Engineer: The target is a DUF1413 domain-containing protein from Eubacteriales: MDLLSRAIGRLETLDSNTQFILEDLFTSKEWSNLQNLNQTYSLGRSFKKVVDLNVLSVEALPDNGGTQRYKKI

The starting antibody Fv is: VH: QVQLVQSGAEVKKPGSSVKVSCKASGYTFSSDVISWVRQAPGQGLEWMGHILPIIDSTNYAQKFQGRVTITADKSTSTAYMELSSLRSEDTAVYYCARLDFTLSDLYGLDYWGQGTTVTVSS VL: QSVLTQPPSASGTPGQRVTISCSGSSSNIGRGGVNWYQQLPGTAPKLLIYDNNKRPRGVPDRFSGSKSGTSASLAISGLQSEDEADYYCAAYDSISYTTVFGGGIKLTVL

Folding the sequences together gives this model.
Amino acid sequence: MDLLSRAIGRLETLDSNTQFILEDLFTSKEWSNLQNLNQTYSLGRSFKKVVDLNVLSVEALPDNGGTQRYKKI
Amino acid sequence: QVQLVQSGAEVKKPGSSVKVSCKASGYTFSSDVISWVRQAPGQGLEWMGHILPIIDSTNYAQKFQGRVTITADKSTSTAYMELSSLRSEDTAVYYCARLDFTLSDLYGLDYWGQGTTVTVSS
Amino acid sequence: QSVLTQPPSASGTPGQRVTISCSGSSSNIGRGGVNWYQQLPGTAPKLLIYDNNKRPRGVPDRFSGSKSGTSASLAISGLQSEDEADYYCAAYDSISYTTVFGGGIKLTVL
């Protein structure tokens, strides 16, 4: 919840048409901590759900078999 | 106990606006989606839009785009739906409902308000 | 009119099993979970089934849901007079990014 709000807040600093993955919204230290706590999967699911609500200026890019990619609109 | 309590019935003239309130209790209001669904007499359920209060961001059904405004006041745990340029076909019961990310897929509306009847007549 | 298609009515007698259908597309039922709502006369809808086949606390196990491809079904076994209601299916549509409902089905218990 707090982590999701943090990710959304950092999204606001991206330029239009920037492609990104969820990890890009965090520092390396923050992301490593999330990995150590096994929180990256649940955060990823929650972020994707918010994108699917269509309440962000973000498009989920087509699945390429890897990590979900996004574009800031 | 999760509860959504809506404002009372309204009678409106065509061309006016209505604003329905939905006060939430028993959960963390900011973290879950509040959706607005209406039902005309003898008709089915029609999704109007929703808000995620923590980011104060909305999504509206195309049919209502430009006429509907959904807002939230986190300090009072209250969501609002305002519908403008009312027509007779907007006569309906208007419901608010919660979408809880933890209990269901994205669209499971697990708690509903009691409904607010809005009648549009001249 | 409705994005999801349901028959307009169904009927059964007490004790019977009735199945209520819902048809959608690859962008909604075919991609995600189906929810079912019960609406008793004069009341707000109530969540009956979520994520295809899961029951919220307080919903009897005689209500069950299933999904196959772009279609979903709600089954009610041991039908009771209080089951007389309107039943709606619902899903997220990934093309329109909206919640879509079926047109509703009126279940009469004879």
């Amino acid at each position: 919840m707090d982590l999701l709000s943090r990710a959304i807040g950092r999204l606001e600093t991206l330029d239009s048409n920037t492609q990104f993955i969820l990890e890009d919204l965090f520092t390396s230290k923050e992301w490593s901590n999330l990995q150590n706590l096994n929180q990256t999967y649940s955060l990823g699911r929650s972020f994707k759900k918010v994108v699917d609500l269509n309440v962000l200026s973000v498009e989920a890019l087509p699945d390429n078999g890897g990590t979900q990619r996004y574009k800031k609109i | 106990q999760v509860q959504l309590v809506q404002s009372g019935a309204e009678v409106k003239k065509p061309g006016s606006s209505v604003k329905v309130s939905c006060k939430a209790s028993g959960y963390t209001f900011s973290s879950d989606v509040i959706s607005w669904v209406r039902q005309a007499p003898g008709q089915g359920l029609e999704w109007m839009g929703h808000i995620l209060p923590i980011i104060d961001s909305t999504n509206y059904a195309q049919k209502f785009q430009g006429r509907v405004t959904i807002t939230a006041d986190k300090s009072t745990s209250t969501a609002y739906m305002e519908l403008s340029s009312l027509r007779s076909e907007d006569t309906a019961v208007y419901y608010c409902a919660r979408l809880d990310f933890t209990l269901s897929d994205l669209y499971g509306l697990d708690y509903w308000g009691q409904g607010t009847t809005v009648t549009v007549s001249s | 009119q409705s994005v999801l298609t349901q028959p307009p009515s169904a009927s059964g007698t007490p004790g019977q099993r009735v199945t209520i259908s819902c048809s959608g597309s690859s962008s909604n039922i075919g991609r995600g979970g189906v929810n079912w709502y019960q609406q008793l006369p004069g009341t707000a809808p109530k969540l009956l089934i979520y994520d295809n086949n899961k029951r919220p606390r307080g919903v009897p196990d005689r209500f069950s849901g299933s999904k196959s491809g772009t279609s979903a079904s709600l089954a009610i076994s041991g039908l009771q007079s209080e089951d007389e209601a309107d039943y709606y299916c619902a899903a997220y549509d990934s093309i329109s990014y909206t919640t879509v409902f079926g047109g509703g089905i009126k279940l009469t218990v004879l």

Where do they meet?

Analyst: Mainly at the target helix bearing Lys49 and Leu53, the following loop from Asn54 to Leu56, and nearby Leu4, Ser5 and Ile8. Numbering is sequential along each chain; antibody residues are marked heavy or light, and the rest are the target's. All structures and binding effects here are computed estimates, untested by experiment.

Engineer: Heavy Leu106, in CDR-H3, only grazes Lys49. Would Leu106Asp bind more weakly than the start, or more strongly?

Analyst: More strongly, by prediction, so it becomes the current lead. The aspartate's backbone hydrogen-bonds to Lys49, and its negative charge probably suits that lysine.

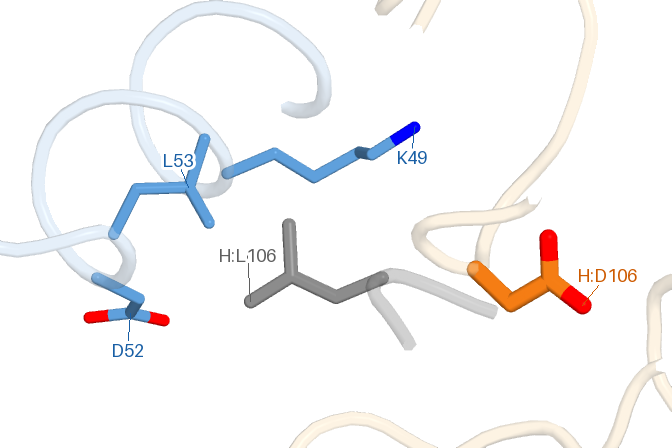
Heavy Leu106Asp near Lys49, with the old side chain gray, the new one orange and target residues blue. In every panel, a dashed line is a polar contact in that particular model; the description keeps to bonds found in a majority of the models.

Engineer: Heavy His50 rests against Leu53, while light Tyr92 touches Asp52 and Leu53 and hydrogen-bonds to their backbones. How does binding shift with heavy His50Phe plus light Tyr92Asn?

Analyst: Downward, in the model. The pose moves, and phenylalanine touches Leu53 and Val55, but asparagine makes no lasting contact. It may be too short, though either mutation could be responsible.

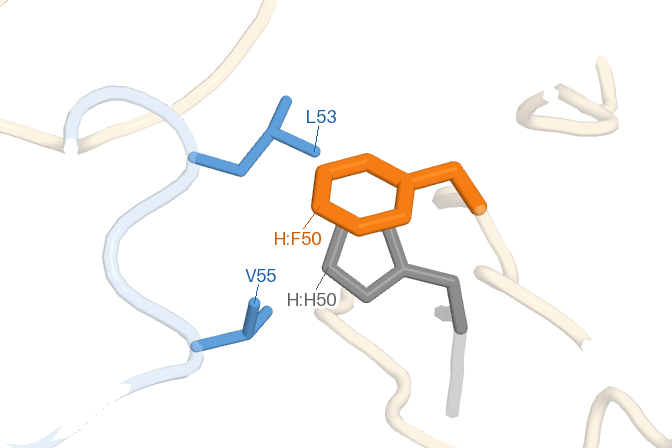
Heavy His50Phe with Leu53 and Val55.

Engineer: Heavy Asp106 bonds to Lys49, and heavy Tyr107 bonds to that lysine's backbone while lying against it and Leu53. Is Asp106Glu with Tyr107Asp tighter or looser?

Analyst: Far looser, by prediction. No reliable pose emerges, but losing the ring and placing three acids in a row are plausible causes.

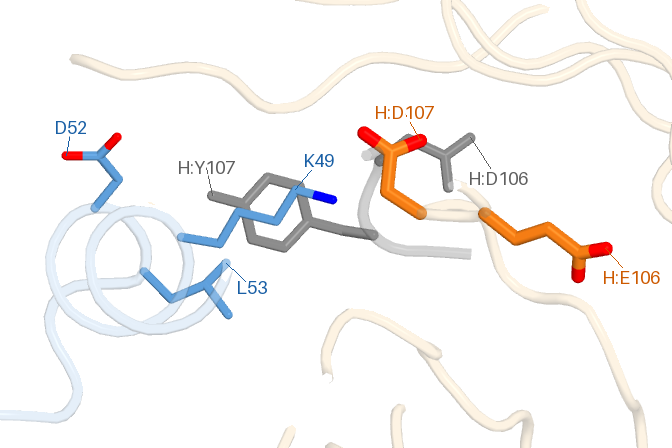
Heavy Asp106Glu and Tyr107Asp with Lys49, Asp52 and Leu53.

Engineer: Heavy Phe101 contacts Leu4, Lys49, Val50 and Leu53, and light Tyr92 holds Asp52 and Leu53. Does heavy Phe101Trp with light Tyr92Phe bind more tightly?

Analyst: No, it is expected to bind less tightly, and its placement is uncertain. Tryptophan may crowd the site, and phenylalanine lacks tyrosine's hydrogen-bonding hydroxyl.

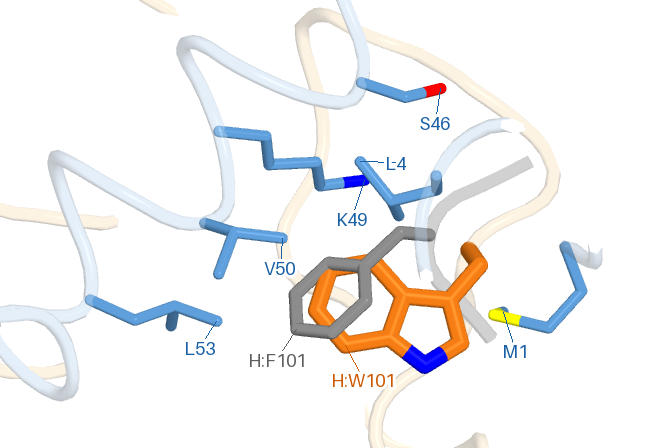
Heavy Phe101Trp with Leu4, Lys49, Val50 and Leu53.

Engineer: Beside that same heavy Phe101, heavy Thr102 brushes Ser46. My colleague thinks Phe101Glu with Thr102Ser binds more poorly. Is that so?

Analyst: No, predicted binding is comparable, and the current lead stays. Glutamate hardly reaches Lys49, but the backbones of heavy Ser102 and Asp100 now bond to it, perhaps offsetting the lost packing.

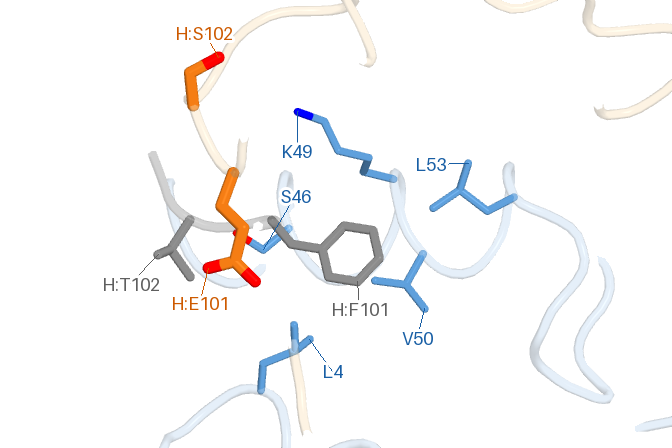
Heavy Phe101Glu and Thr102Ser with Ser46, Lys49 and Val50.

Engineer: Heavy Ser104 hydrogen-bonds to Lys49 through its backbone. Would Ser104Gly be weaker or stronger?

Analyst: Weaker, the model suggests, with no dependable pose. Glycine may make the loop too flexible.

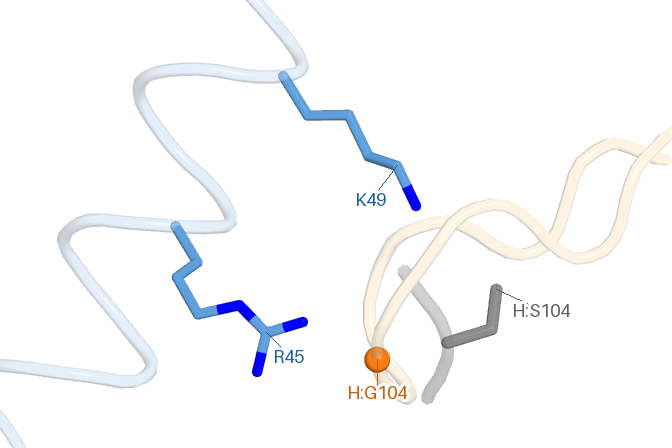
Heavy Ser104Gly with Arg45 and Lys49.

Engineer: Light Tyr97, in CDR-L3, lies against Asn54. How does Tyr97Ile shift binding, if at all?

Analyst: Predicted binding shifts downward. Isoleucine still touches Asn54, and heavy Tyr107 gains a hydrogen bond to Asp52, so the contacts leave the drop unexplained.

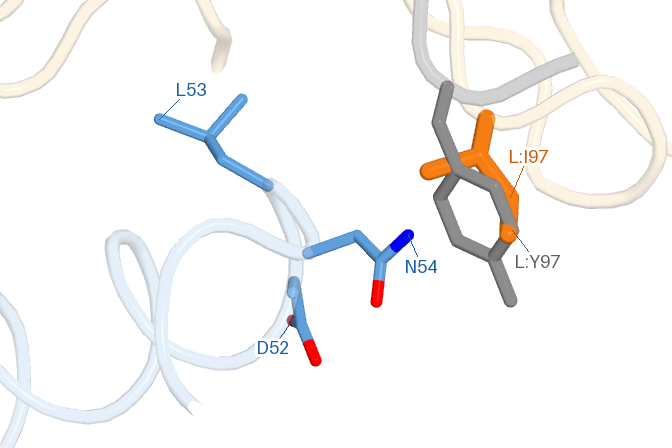
Light Tyr97Ile with Asp52, Leu53 and Asn54.

Engineer: In CDR-H2, heavy Ile55 touches Ile8 and Leu56, and heavy Asn59 skims Leu53 through Val55. Is Ile55Val with Asn59His tighter or looser?

Analyst: Tighter, as modeled, and both carry forward. Valine keeps only Leu56 and histidine has no persistent partner, so the contacts offer no clear reason.

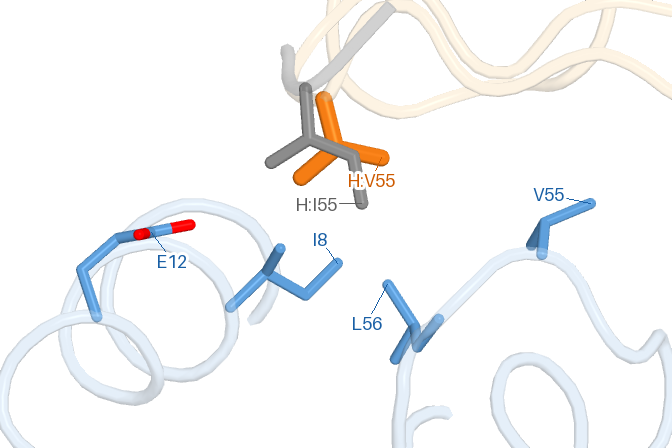
Heavy Ile55Val with Ile8 and Leu56.

Engineer: Heavy His50 now touches Leu53 and Val55, while heavy Gly108 holds nothing steadily. Does His50Arg with Gly108Thr bind more tightly?

Analyst: No, less tightly, by prediction. Arginine bonds to the Leu53 backbone and touches Val55, but the Leu53 packing goes, as does light Tyr92's bond there. That may be the cost, although threonine, still without a partner, could disturb CDR-H3.

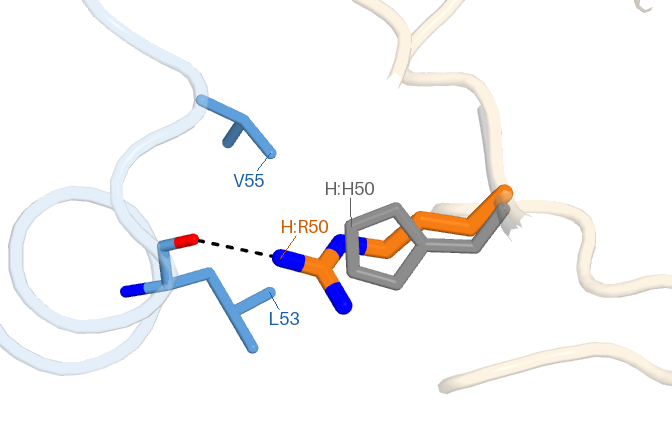
Heavy His50Arg with Leu53 and Val55.

Engineer: Heavy Ile54 sits against Ser5 and Ile8, and heavy His50 against Leu53 and Val55. Is His50Met with Ile54His poorer, as my colleague suspects?

Analyst: Yes, the prediction agrees. Methionine keeps both contacts, and histidine adds Met1 and a bond to the Ser5 backbone. However, heavy Val55, Leu99 and Asp106 lose contacts, which may outweigh the gains.

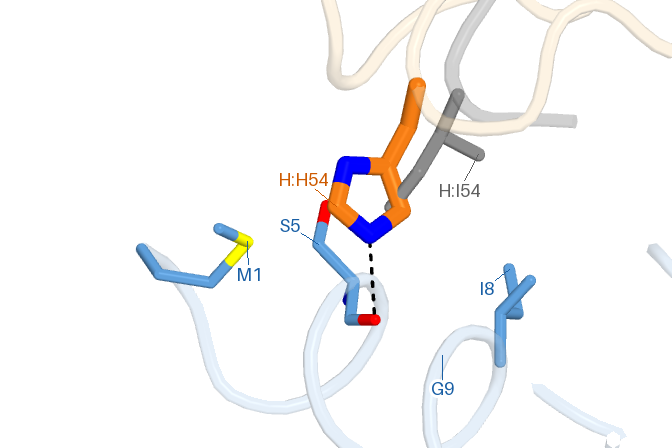
Heavy Ile54His with Met1, Ser5 and Ile8.

Engineer: Heavy His59 lacks a steady partner, and heavy Phe101 still meets Leu4, Lys49, Val50 and Leu53. Would His59Asn with Phe101Leu be weaker or stronger?

Analyst: Stronger, by prediction, making this the current lead. The restored asparagine grazes Leu53 and Asn54. Leucine keeps Leu4 and Val50, and its backbone bonds to Ser46 instead of Lys49. It may fit that hydrophobic patch better, but neither mutation is isolated.

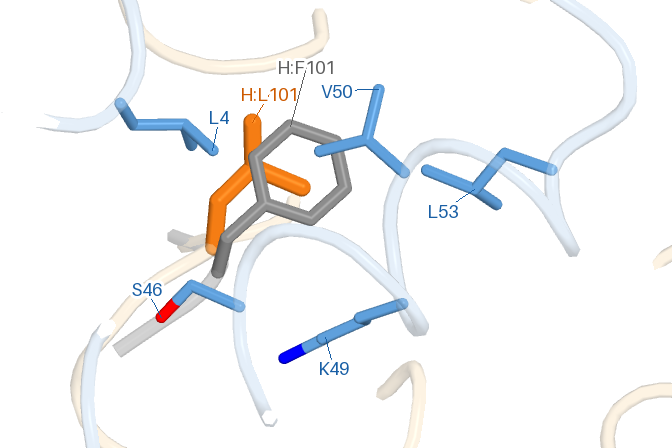
Heavy Phe101Leu with Leu4, Ser46 and Val50.

Engineer: With heavy Leu101 seated there and heavy Val55 against Leu56, how does Val55Ile plus Leu101His shift binding?

Analyst: Downward, in the model. Isoleucine adds Glu12, while histidine keeps Leu4 and Ser46 but loses Val50. Heavy Tyr107 also loses its Lys49 bond. Poorer hydrophobic fit is one possible cause.

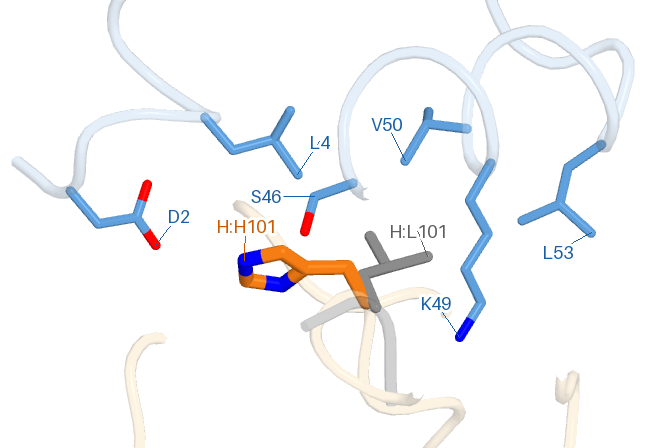
Heavy Leu101His with Leu4, Ser46 and Val50.

Engineer: Heavy Asp105 forms a salt bridge with Arg45, and light Tyr97 touches Asn54. Is heavy Asp105Gln with light Tyr97Asn tighter or looser?

Analyst: Tighter, as computed, so both join the current lead. Glutamine lies against Arg45, while light Asn97 and heavy Asn59 both contact Asn54. Small amides may suit that polar residue, and the salt bridge appears dispensable in this pairing.

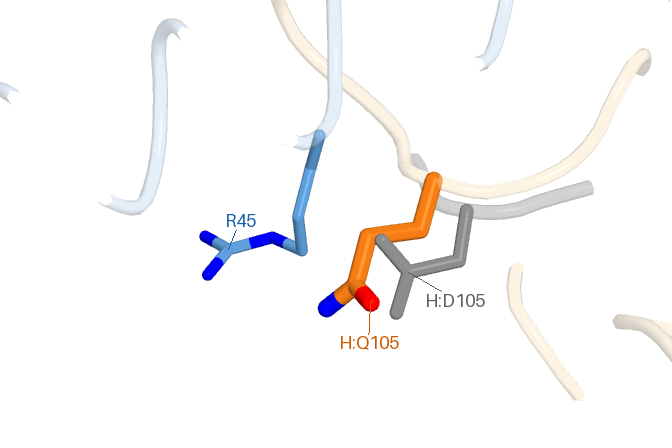
Heavy Asp105Gln with Arg45.

Engineer: Heavy His50 touches Leu53 and bonds to its backbone, and heavy Tyr107 covers Lys49 and Leu53. Does His50Arg with Tyr107Phe bind more tightly?

Analyst: No, far less tightly, by prediction, with no trustworthy pose. Both variants with this arginine fare worse, hinting at a poor fit, but the missing hydroxyl may matter too.

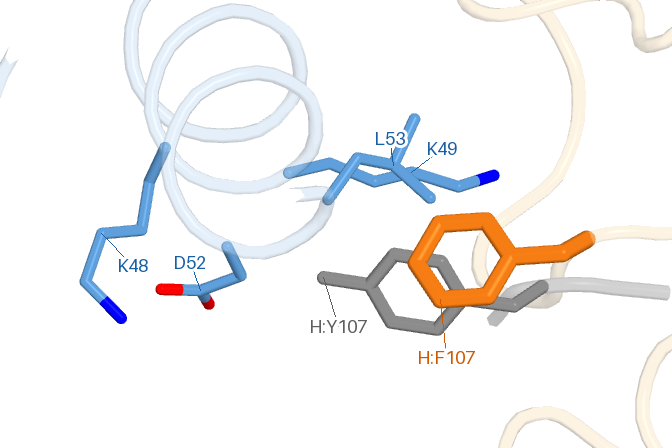
Heavy Tyr107Phe with Lys49, Asp52 and Leu53.

Engineer: Heavy Asn59 hydrogen-bonds to Asn54, and heavy Ser104 to Lys49 through both backbone and side chain. My colleague expects Asn59Trp with Ser104Val to bind more poorly. Do you?

Analyst: Yes, that is the modeled result. Tryptophan touches Asn54 without bonding, and valine loses hold of the target. The missing hydrogen bonds probably contribute.

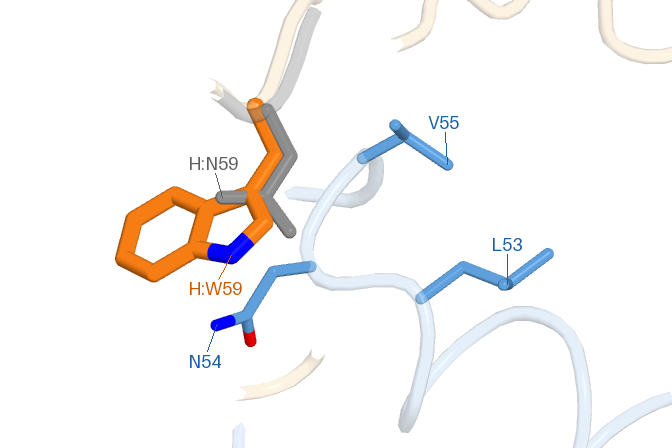
Heavy Asn59Trp with Leu53, Asn54 and Val55.

Engineer: Given heavy Ser104's hold on Lys49, would Ser104Gly weaken or strengthen the current lead?

Analyst: Weaken it greatly, by prediction. Glycine keeps the backbone bond but loses the side-chain one, and heavy Asn59 releases Asn54. Serine probably both grips the lysine and steadies the loop.

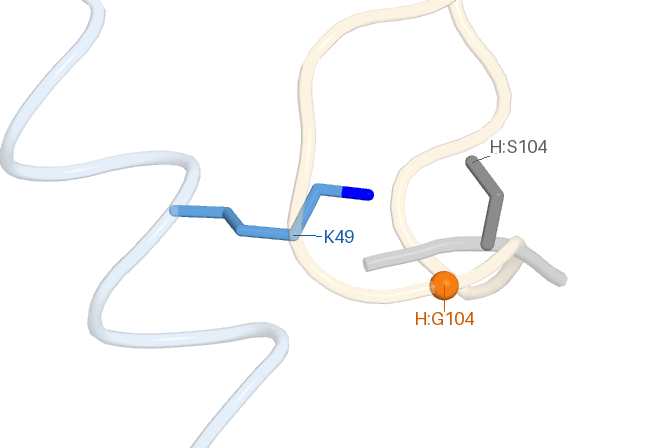
Heavy Ser104Gly with Lys49.

Engineer: Which design is best overall?

Analyst: The one carrying heavy Ile55Val, Phe101Leu, Asp105Gln and Leu106Asp with light Tyr97Asn: VH: QVQLVQSGAEVKKPGSSVKVSCKASGYTFSSDVISWVRQAPGQGLEWMGHILPIVDSTNYAQKFQGRVTITADKSTSTAYMELSSLRSEDTAVYYCARLDLTLSQDYGLDYWGQGTTVTVSS VL: QSVLTQPPSASGTPGQRVTISCSGSSSNIGRGGVNWYQQLPGTAPKLLIYDNNKRPRGVPDRFSGSKSGTSASLAISGLQSEDEADYYCAAYDSISNTTVFGGGIKLTVL

It is predicted to bind far better than the start, with moderate confidence in its interface.

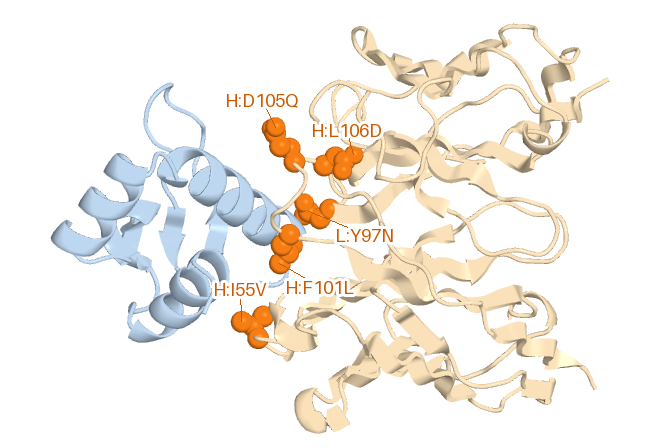
The final complex, target pale blue and binder pale orange, with side chains that differ from the start as orange spheres.

Engineer: So what does this target want?

Analyst: The predictions favor a polar CDR-H3 around Lys49, with serine at heavy 104 and aspartate at heavy 106, both supported by single mutations. Paired mutations suggest, less firmly, leucine at heavy 101 against Leu4 and Val50, valine at heavy 55 against Leu56, glutamine at heavy 105 beside Arg45, and asparagines at heavy 59 and light 97 around Asn54. They also favor keeping heavy His50, heavy Tyr107 and light Tyr92 around Leu53, where their rings can both pack and hydrogen-bond. The predictions disfavor replacing those rings, putting glycine at heavy 104, or putting isoleucine at light 97.